Biochemist: The surface this nanobody covers is an exposed strand edge on the target, flanked by helices that offer both greasy and charged side chains. The target is the Pcc1-like subunit of the KEOPS complex from Halobacteria, possibly just one domain of it. Residues are numbered sequentially along each chain.
Target sequence: MARAHDAVLSFSFEDERRARIVERSVRPEVGQIAGDRTTASLDREGETVTVTVSADDLVALRAGINTWSTLVSVGERADAVATGRY
Starting nanobody sequence: QVQLQESGGGLVQAGGSLRLSCTASGRTSRLLLMGWFRQAPGKEREFVATVNRKSGSTDYADSVKGRFTISRDNAKNTVYLQMNSLKPEDTAVYYCAAAKFYTTIPELFAQYWGQGTQVTVSS

Co-folded model of the target and the binder:
């Protein structure tokens, strides 16, 4: 099914180590996020994690953006707890 | 959880100026984009302006270019919208918005929203 809309989300972290940890925590969710109307791909280069969200319509695109920004935030907080950072 | 508080709305005559402020509080580390949307009665909410807090880069809707200027004060977690040469069609509720990521679609950047402040431009 062709998706009509794409958005690129770029999340920049303090350093490459932080970005790798976040990438590892969210990468398993690629392909597992339920949604007939969105898909996503994940990439990391240096300290930046990039999520590309594709969706059937703008409502679905907004929902996908919200989902992935939340997942990245959760991954970031999990690292902060594990390392004693907040 | 990021909370956004707008201020500076009000009534102004056409041709006049008004300056809106938005201050972010809560978990504001890594906030990257801050900006403004507006919604006129009976119309959909529309993008107005955004600023990248790290680079200083700005983007504007065509309808406000040349009349509105967005600026930032990172020490205060605050952005401002200077609105000059106001027209009756600028009448709307203006919402502050923010995000912790960059996106290629500025109309959809908003991750967090303020409560809105009314701007009314009389002729």
């Amino acid at each position: 099914m062709a998706r009509a809309h794409d958005a690129v989300l770029s999340f920049s972290f303090e350093d490459e180590r932080r970005a790798r940890i976040v990438e590892r925590s969210v990468r398993p969710e690629v392909g597992q996020i339920a949604g007939d109307r969105t898909t996503a791909s994940l990439d990391r280069e240096g300290e930046t994690v990039t999520v590309t969200v594709s969706a059937d319509d703008l409502v679905a695109l907004r929902a996908g953006i919200n989902t992935w920004s939340t997942l990245v935030s959760v991954g970031e907080r999990a690292d902060a707890v594990a390392t004693g950072r907040y | 959880q990021v909370q956004l508080q707008e201020s500076g709305g009000g009534l102004v005559q056409a041709g006049g100026s008004l300056r809106l402020s938005c201050t972010a509080s809560g978990r504001t580390s890594r906030l990257l984009l801050m900006g403004w949307f507006r919604q006129a009665p009976g119309k959909e909410r529309e993008f107005v302006a955004t600023v990248n807090r790290k680079s200083g880069s700005t983007d504007y809707a065509d309808s406000v270019k040349g009349r509105f200027t967005i600026s930032r004060d990172n020490a205060k977690n605050t952005v401002y919208l200077q609105m000059n040469s106001l027209k009756p069609e600028d009448t709307a509720v203006y919402y502050c918005a923010a995000a912790k990521f960059y996106t290629t679609i500025p109309e959809l950047f908003a991750q967090y929203w303020g409560q809105g402040t009314q701007v009314t431009v009389s002729s």
How does the starting design sit on that surface?

Structural biologist: Mostly through CDR3. Binder residues 102 and 104 pair backbone to backbone with target Ser10 and Val8, extending the strand. Around them, Phe101 lies against target Leu9, Phe11, Ile65 and Ser69, Ile105 rests on Ala7, and Leu108 covers Leu61, Arg62 and Ile65. From CDR1, Arg30 forms a salt bridge with target Glu76, and its side chain hydrogen-bonds to the backbone of Ser12. Nothing here has been tested at the bench: the structures are computed, and so is every effect on binding.

Biochemist: Take a double mutant in CDR3 first: glutamate in place of Tyr102 and methionine in place of Thr103. What happens?

Structural biologist: The pair is predicted to stabilize the complex, and this mutant becomes the current lead. Glu102 keeps the backbone pairing with target Ser10 but gives up the tyrosine's side-chain packing there. Thr103 used its side chain to hydrogen-bond to the backbone of Val8; Met103 instead lies against Leu9 and Ile65. A longer, greasier side chain plausibly suits those two residues, though the mutations are not separated. The backbone hydrogen bonds from Leu108 and Ala110 to target Arg62 disappear, as does Phe101's contact with Ile65.

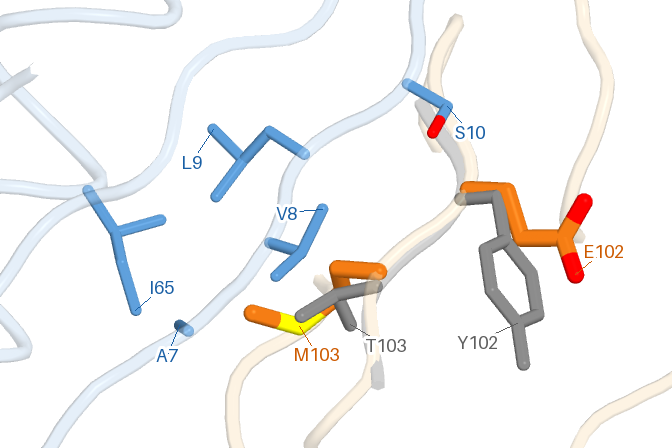
Glutamate in place of Tyr102 and methionine in place of Thr103 (old side chains gray, new ones orange), with target Ala7, Val8, Leu9, Ser10 and Ile65 in blue. The close-ups each come from a single predicted structure, whose polar contacts are dashed; the text goes by what most predictions agree on, which may be fewer bonds.

Biochemist: On that lead, what about phenylalanine in place of Arg27, in CDR1, together with tryptophan in place of Phe101?

Structural biologist: That mutant is inferior by the score, so the lead stands. Arg27 sits near target Arg77, a like charge; Phe27 escapes that and rests on Tyr86. Trp101 keeps Phe101's contacts with Leu9, Phe11 and Ser69 and adds Ile65. On paper the contacts grow, so they don't explain the loss, and neither mutation can be blamed alone.

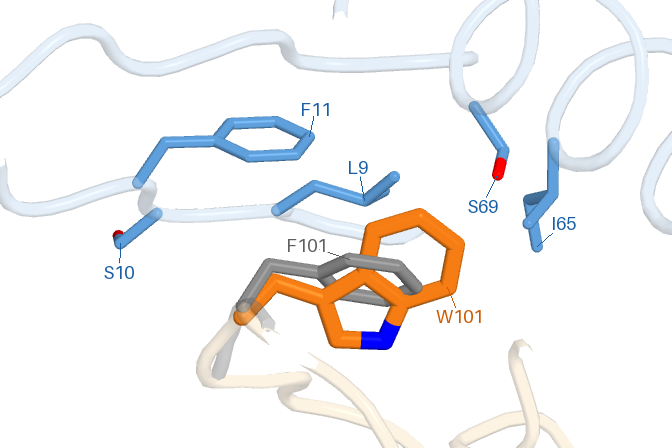
Tryptophan in place of Phe101, with target Leu9, Ser10, Phe11, Ile65 and Ser69.

Biochemist: And leucine in place of Arg27 with threonine in place of Arg30?

Structural biologist: Predicted affinity is lower, and the lead is unchanged. Leu27 finds no lasting partner on the target, and neither does Thr30. With Arg30 go the salt bridge to target Glu76, the hydrogen bond to the backbone of Ser12 and the packing on Phe13. Threonine is short and uncharged, so it probably cannot replace that arginine, although the change at 27 may contribute.

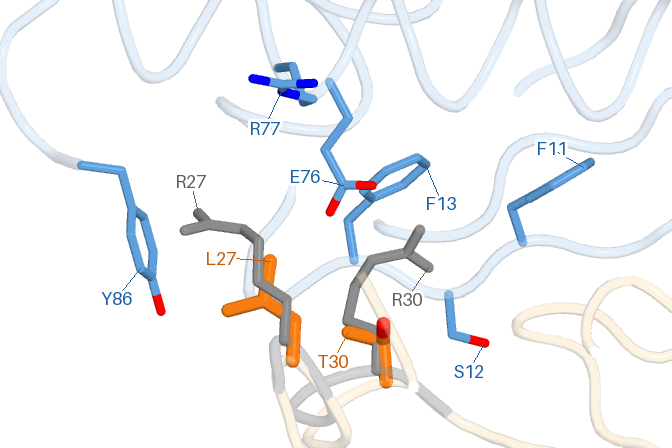
Threonine in place of Arg30 and leucine in place of Arg27, with target Phe11, Ser12, Phe13, Glu76, Arg77 and Tyr86.

Biochemist: Back in CDR3, try valine in place of Thr104 and isoleucine in place of Leu108.

Structural biologist: This pair is computed to be strongly unfavorable, and it is set aside. In the lead, Thr104 pairs with target Val8 through its backbone and also hydrogen-bonds to Val8's backbone through its side chain, while Leu108 covers Leu61, Arg62 and Ile65. The mutant's placement is too uncertain to read new contacts from. Valine has no hydroxyl for that side-chain hydrogen bond, which may be part of the cost; the share due to Ile108 is unknown.

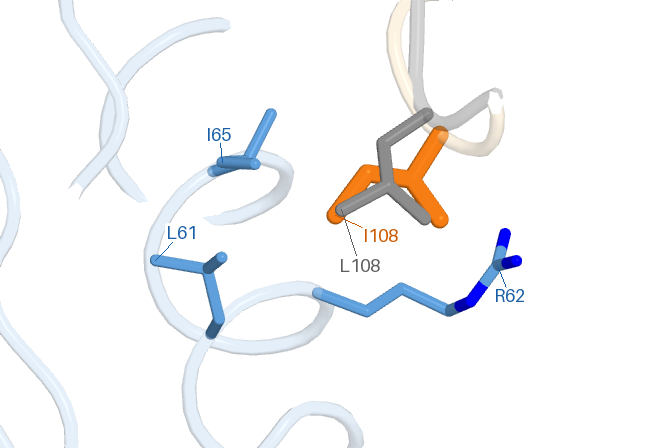
Isoleucine in place of Leu108, with target Leu61, Arg62 and Ile65.

Biochemist: Now a single mutation in CDR1: aspartate in place of Leu32.

Structural biologist: It is superior by the score and becomes the current lead. Leu32 has no lasting contact with the target, and Asp32 only grazes Ser10 and Ser12. Elsewhere, Lys54 in CDR2 gains a hydrogen bond to target Ser12, while Leu108 lets go of Arg62. A polar side chain may simply be more at ease than leucine beside those serines, but the direct contacts are thin support for the gain.

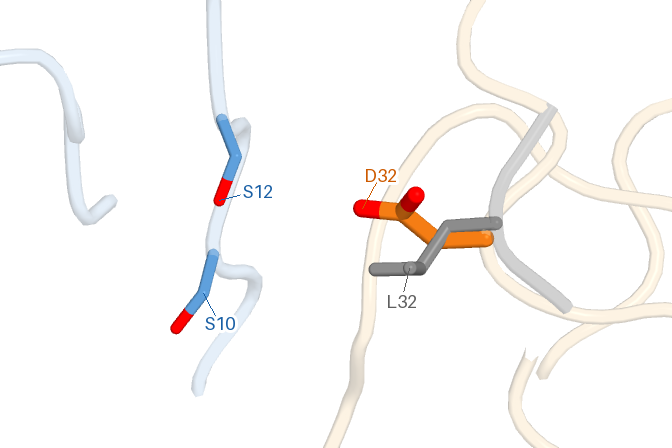
Aspartate in place of Leu32, with target Ser10 and Ser12.

Biochemist: With Asp32 in place, what does glutamate in place of Arg30 do?

Structural biologist: It is predicted to destabilize the complex badly, so Arg30 stays. The arginine's salt bridge with target Glu76 becomes a meeting of two negative charges, and the contacts with Ser12 and Phe13 go too. Binder Lys100 picks up a salt bridge with Glu76, yet that doesn't make up the difference. Lys54 also loses its hydrogen bond to Ser12, and Leu108 its contact with Leu61. Charge repulsion is the likeliest reason.

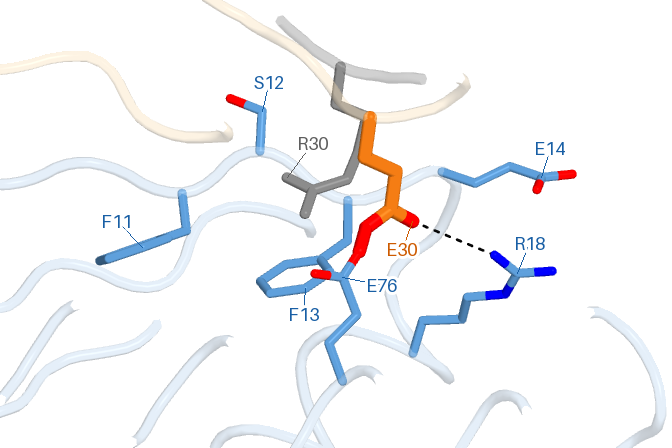
Glutamate in place of Arg30, with target Phe11, Ser12, Phe13, Glu14, Arg18 and Glu76.

Biochemist: Suppose the charge is removed rather than reversed, with leucine in place of Arg30?

Structural biologist: Also computed to be unfavorable, though less severely; the lead holds. Leu30 still packs on target Phe13 and Glu76, but it can make neither the salt bridge nor the hydrogen bond to Ser12's backbone. Arg27 moves in to pair with Glu76, and Leu108 regains Arg62, while Lys54 loses Ser12. Grease alone seems a poor substitute for a positive charge here.

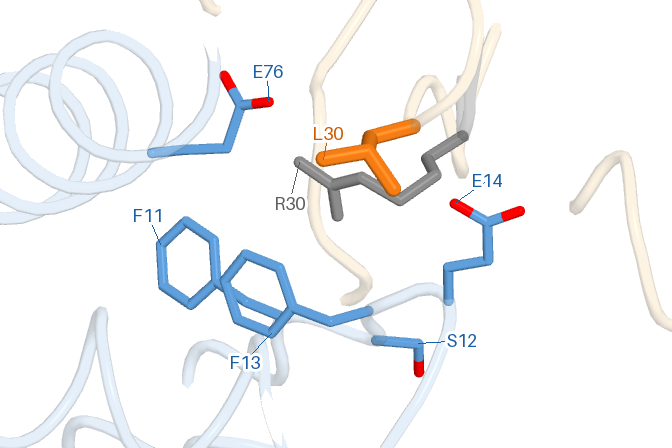
Leucine in place of Arg30, with target Phe11, Ser12, Phe13, Glu14 and Glu76.

Biochemist: How about arginine in place of Lys100, at the start of CDR3?

Structural biologist: By the score this mutant is inferior, and Lys100 is retained. Both the lysine and the arginine merely brush target Phe11, and the positive charge is the same. The contacts give no explanation for the drop.

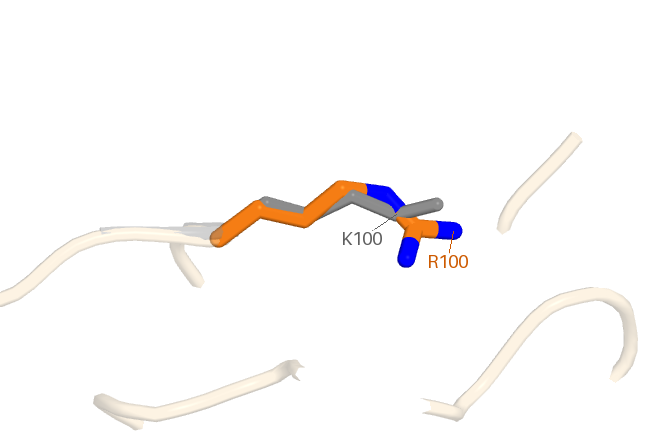
Arginine in place of Lys100, where no target residue is close enough to be drawn.

Biochemist: Next, tyrosine in place of Phe101 and lysine in place of Glu102.

Structural biologist: The double mutation is predicted to be harmful, so the lead doesn't move. Tyr101 holds the same three target residues as the phenylalanine: Leu9, Phe11 and Ser69. Lys102 keeps the backbone pairing with Ser10 and even packs on it, but Lys54 loses its hydrogen bond to Ser12. Tyrosine's added polarity may be unwelcome against Leu9 and Phe11, yet the charge reversal at 102 could matter just as much.

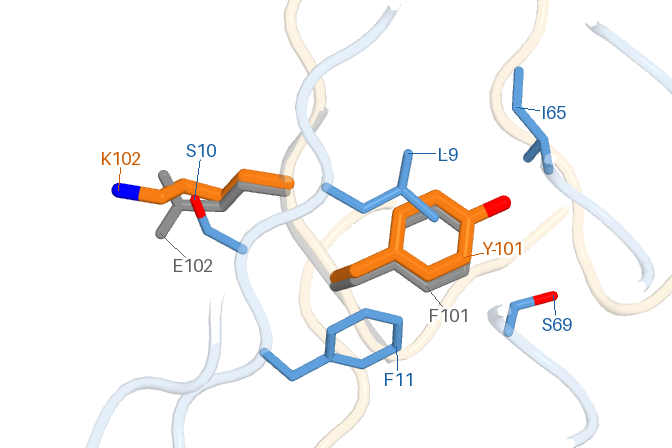
Tyrosine in place of Phe101 and lysine in place of Glu102, with target Leu9, Ser10, Phe11, Ile65 and Ser69.

Biochemist: And glycine in place of Phe101 together with tyrosine in place of Thr104?

Structural biologist: Predicted affinity is far lower, and the mutant is dropped. The model can't settle on a reliable pose, so only the lead's contacts can be discussed: Phe101 against Leu9, Phe11 and Ser69, and Thr104 on Val8. Glycine has no side chain to cover that greasy patch, a probable cost, while the bulk of Tyr104 may add to it.

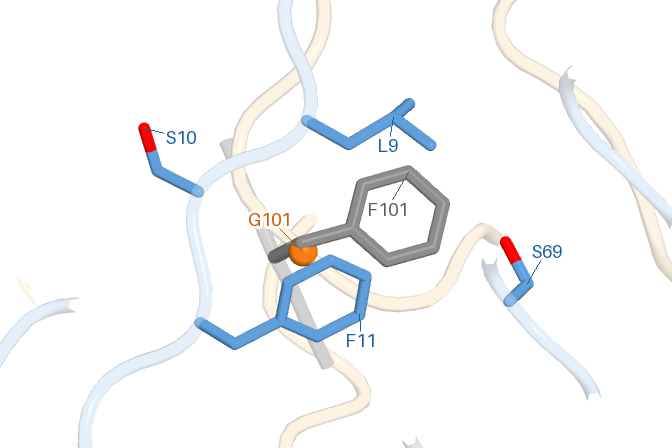
Glycine in place of Phe101, with target Leu9, Ser10, Phe11 and Ser69.

Biochemist: Consider tryptophan in place of Phe101 again, now with lysine in place of Tyr112, near the end of CDR3.

Structural biologist: This one is much inferior by the score; the lead remains. Phe101 has its usual greasy partners, and Tyr112 only skims target Ser73. No dependable binding mode emerges for the mutant, so the contacts can't say what fails. Trading an aromatic ring for a charged chain at 112 is a large change in character, but its effect isn't isolated from that of Trp101.

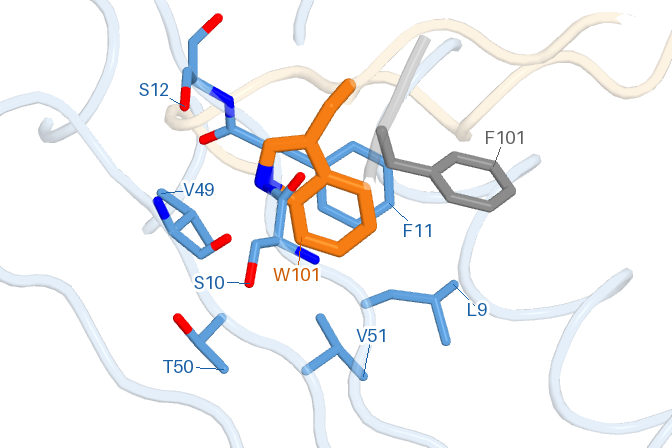
Tryptophan in place of Phe101, laid onto the earlier design's pose, with target Leu9, Ser10, Phe11, Ser12, Val49, Thr50 and Val51.

Biochemist: What about methionine in place of Arg27 and tryptophan in place of Met103?

Structural biologist: The pair is predicted to be very harmful, so neither mutation is kept. Met103 lies on target Leu9 and Ile65 in the lead, and Arg27 sits near the like-charged Arg77. Where the new side chains go is unclear in the prediction. Tryptophan is much bulkier than methionine and may not fit, but the partner mutation leaves that open.

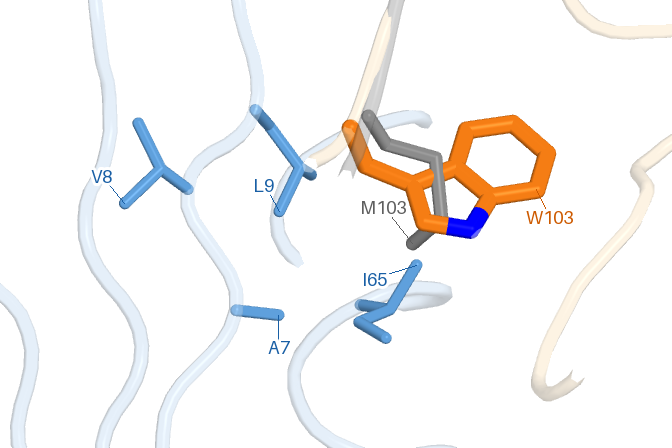
Tryptophan in place of Met103, with target Ala7, Val8, Leu9 and Ile65.

Biochemist: Then aspartate in place of Glu102, with lysine in place of Tyr112?

Structural biologist: It is computed to be highly unfavorable, and the lead is untouched. Glu102 contributes its backbone pairing with target Ser10, and Tyr112 its slight touch on Ser73. The mutant's pose can't be trusted. Aspartate keeps the negative charge, which makes the lysine a reasonable suspect, but no more than that.

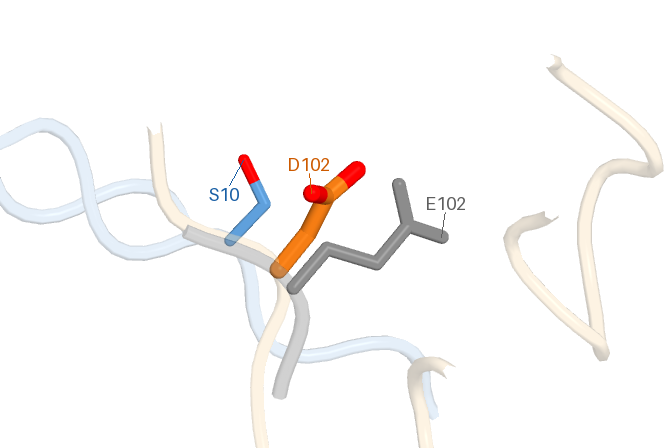
Aspartate in place of Glu102, with target Ser10.

Biochemist: And valine in place of Arg27 with arginine in place of Tyr112?

Structural biologist: Again the complex is predicted to be strongly destabilized, and the lead survives. Val27 would remove a positive charge from the neighborhood of target Arg77, which sounds useful, but the model offers no firm pose to show it. As with lysine, the arginine puts a charge where an aromatic ring was, and that may be the trouble; the pairing prevents a verdict.

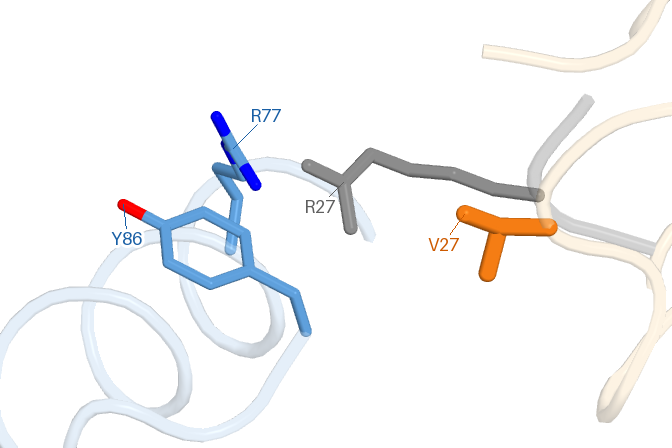
Valine in place of Arg27, laid onto the earlier design's pose, with target Arg77 and Tyr86.

Biochemist: Turn to the middle of CDR3, with leucine in place of Ile105.

Structural biologist: Predicted affinity is lower, so isoleucine stays. Both side chains pack on target Ala7, and they are equal in size and greasiness. What differs is the branching, so shape may be what counts, though the contact itself looks the same.

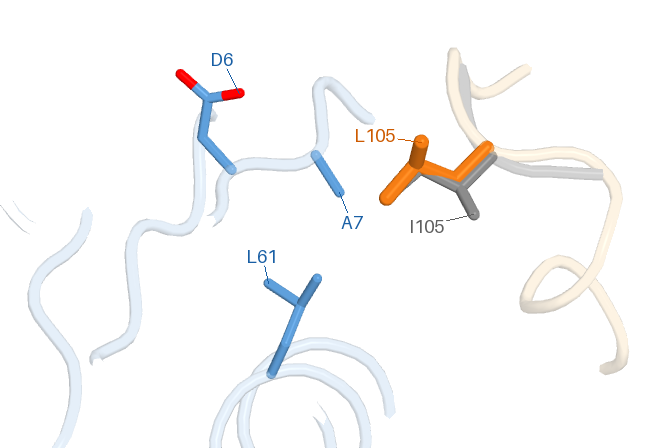
Leucine in place of Ile105, with target Asp6, Ala7 and Leu61.

Biochemist: A much larger side chain there, tryptophan in place of Ile105?

Structural biologist: It is far inferior by the score, and the lead is kept. Trp105 leaves Ala7 and packs on target Leu58, while binder Phe109 picks up Ile65 and Asn66. The new contacts don't compensate; tryptophan is probably too big for the isoleucine's place.

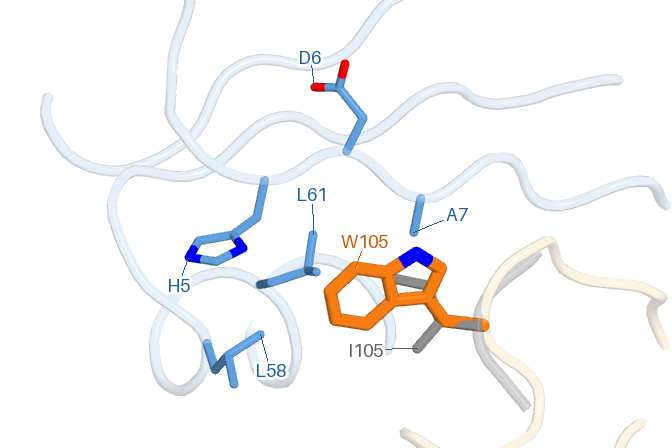
Tryptophan in place of Ile105, with target His5, Asp6, Ala7, Leu58 and Leu61.

Biochemist: And a polar one, asparagine in place of Ile105?

Structural biologist: This mutation is predicted to be harmful as well, so the lead doesn't change. Asn105 still packs on Ala7, and its side chain gains a hydrogen bond to the backbone of target Asp6. Even so, a polar group likely pays a price for sitting where a greasy one did.

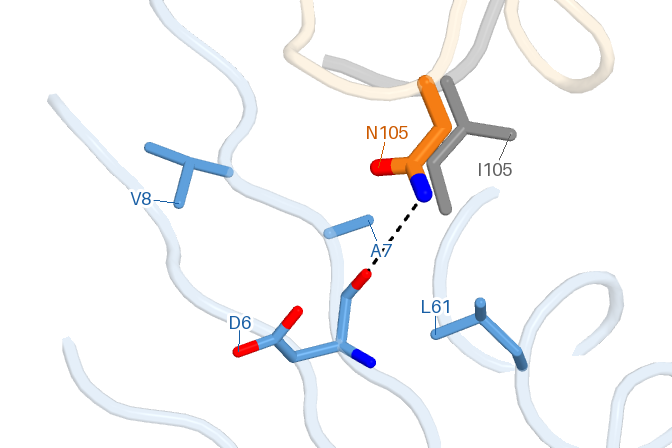
Asparagine in place of Ile105, with target Asp6, Ala7, Val8 and Leu61.

Biochemist: Does aspartate in place of Thr104 alongside leucine in place of Ile105 fare any differently from leucine alone?

Structural biologist: It too is computed to be unfavorable against the lead, which carries on. Asp104 retains both hydrogen bonds with target Val8 and the packing there, and also reaches Ala7; Leu105 stays on Ala7. Since leucine at 105 is already inferior by itself, it may account for some of the loss, and the contacts don't show what the aspartate adds or costs.

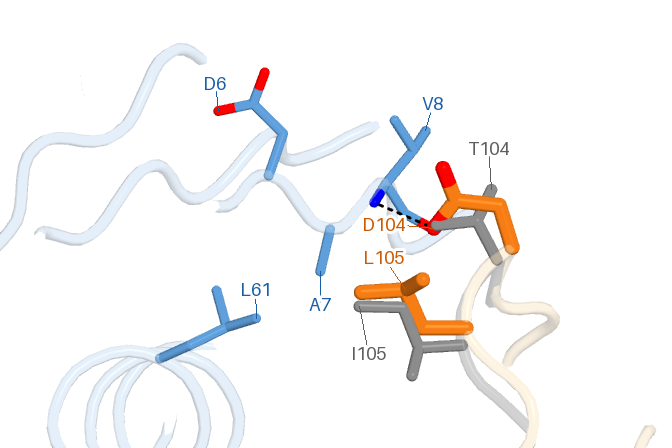
Aspartate in place of Thr104 and leucine in place of Ile105, with target Asp6, Ala7, Val8 and Leu61.

Biochemist: Back to CDR1, with glutamate in place of Asp32.

Structural biologist: It is predicted to be harmless, about level with the lead, so the aspartate is simply kept. Glu32 grazes the same Ser10 and Ser12. Arg30 adds packing on target Glu76, while Lys54 loses its hydrogen bond to Ser12. The two acids share a charge and differ only modestly in length, which fits the near tie.

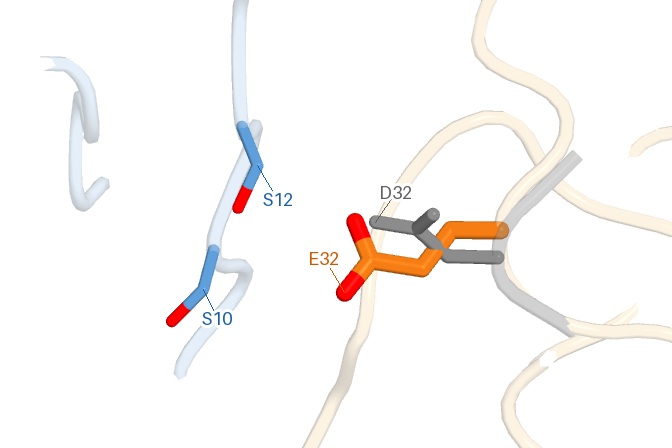
Glutamate in place of Asp32, with target Ser10 and Ser12.

Biochemist: Which design stands as the best overall, then?

Structural biologist: The one carrying Asp32, Glu102 and Met103. It is predicted to be far superior to the starting nanobody, with moderate confidence in its modelled interface.
Best design sequence: QVQLQESGGGLVQAGGSLRLSCTASGRTSRLDLMGWFRQAPGKEREFVATVNRKSGSTDYADSVKGRFTISRDNAKNTVYLQMNSLKPEDTAVYYCAAAKFEMTIPELFAQYWGQGTQVTVSS

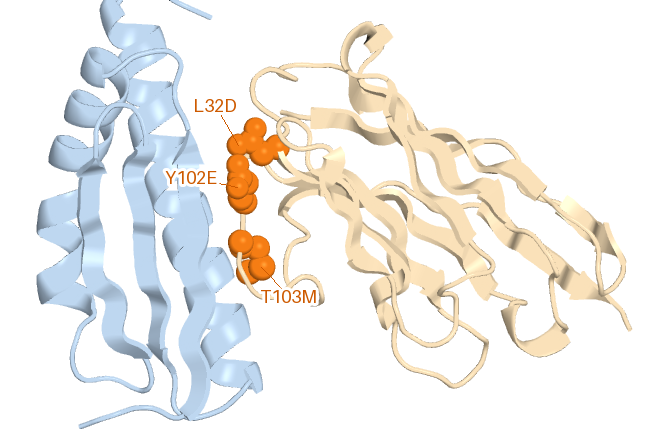
The whole final complex, target in pale blue and binder in pale orange, with the side chains that differ from the start as orange spheres.

Biochemist: So what does this target want from a binder?

Structural biologist: The predictions favor a CDR3 that pairs with the target's strand at Ser10 and Val8 and lays greasy side chains alongside it. Position 105 has the clearest preference: isoleucine on Ala7, with leucine, asparagine and especially tryptophan all inferior. Position 101 appears to want phenylalanine against Leu9 and Phe11, and 103 a slim, greasy methionine on Leu9 and Ile65, but the changes at both came with partners. The same doubt covers Thr104 on Val8 and Leu108 on Leu61 and Ile65.

In CDR1, position 30 calls for a positive charge facing Glu76: leucine there is predicted to weaken binding, and glutamate to weaken it far more. Position 32 does better with an acid than with leucine, and either acid serves. Lysine is favored over arginine at 100, for no visible reason.

What to avoid is a negative charge facing Glu76 and bulk or polarity at 105. A basic residue at 112 also deserves caution, since every mutant with one fares far worse, though never on its own. The changes at 27 don't pay off either, but each came with another mutation, so that arginine's own worth remains open.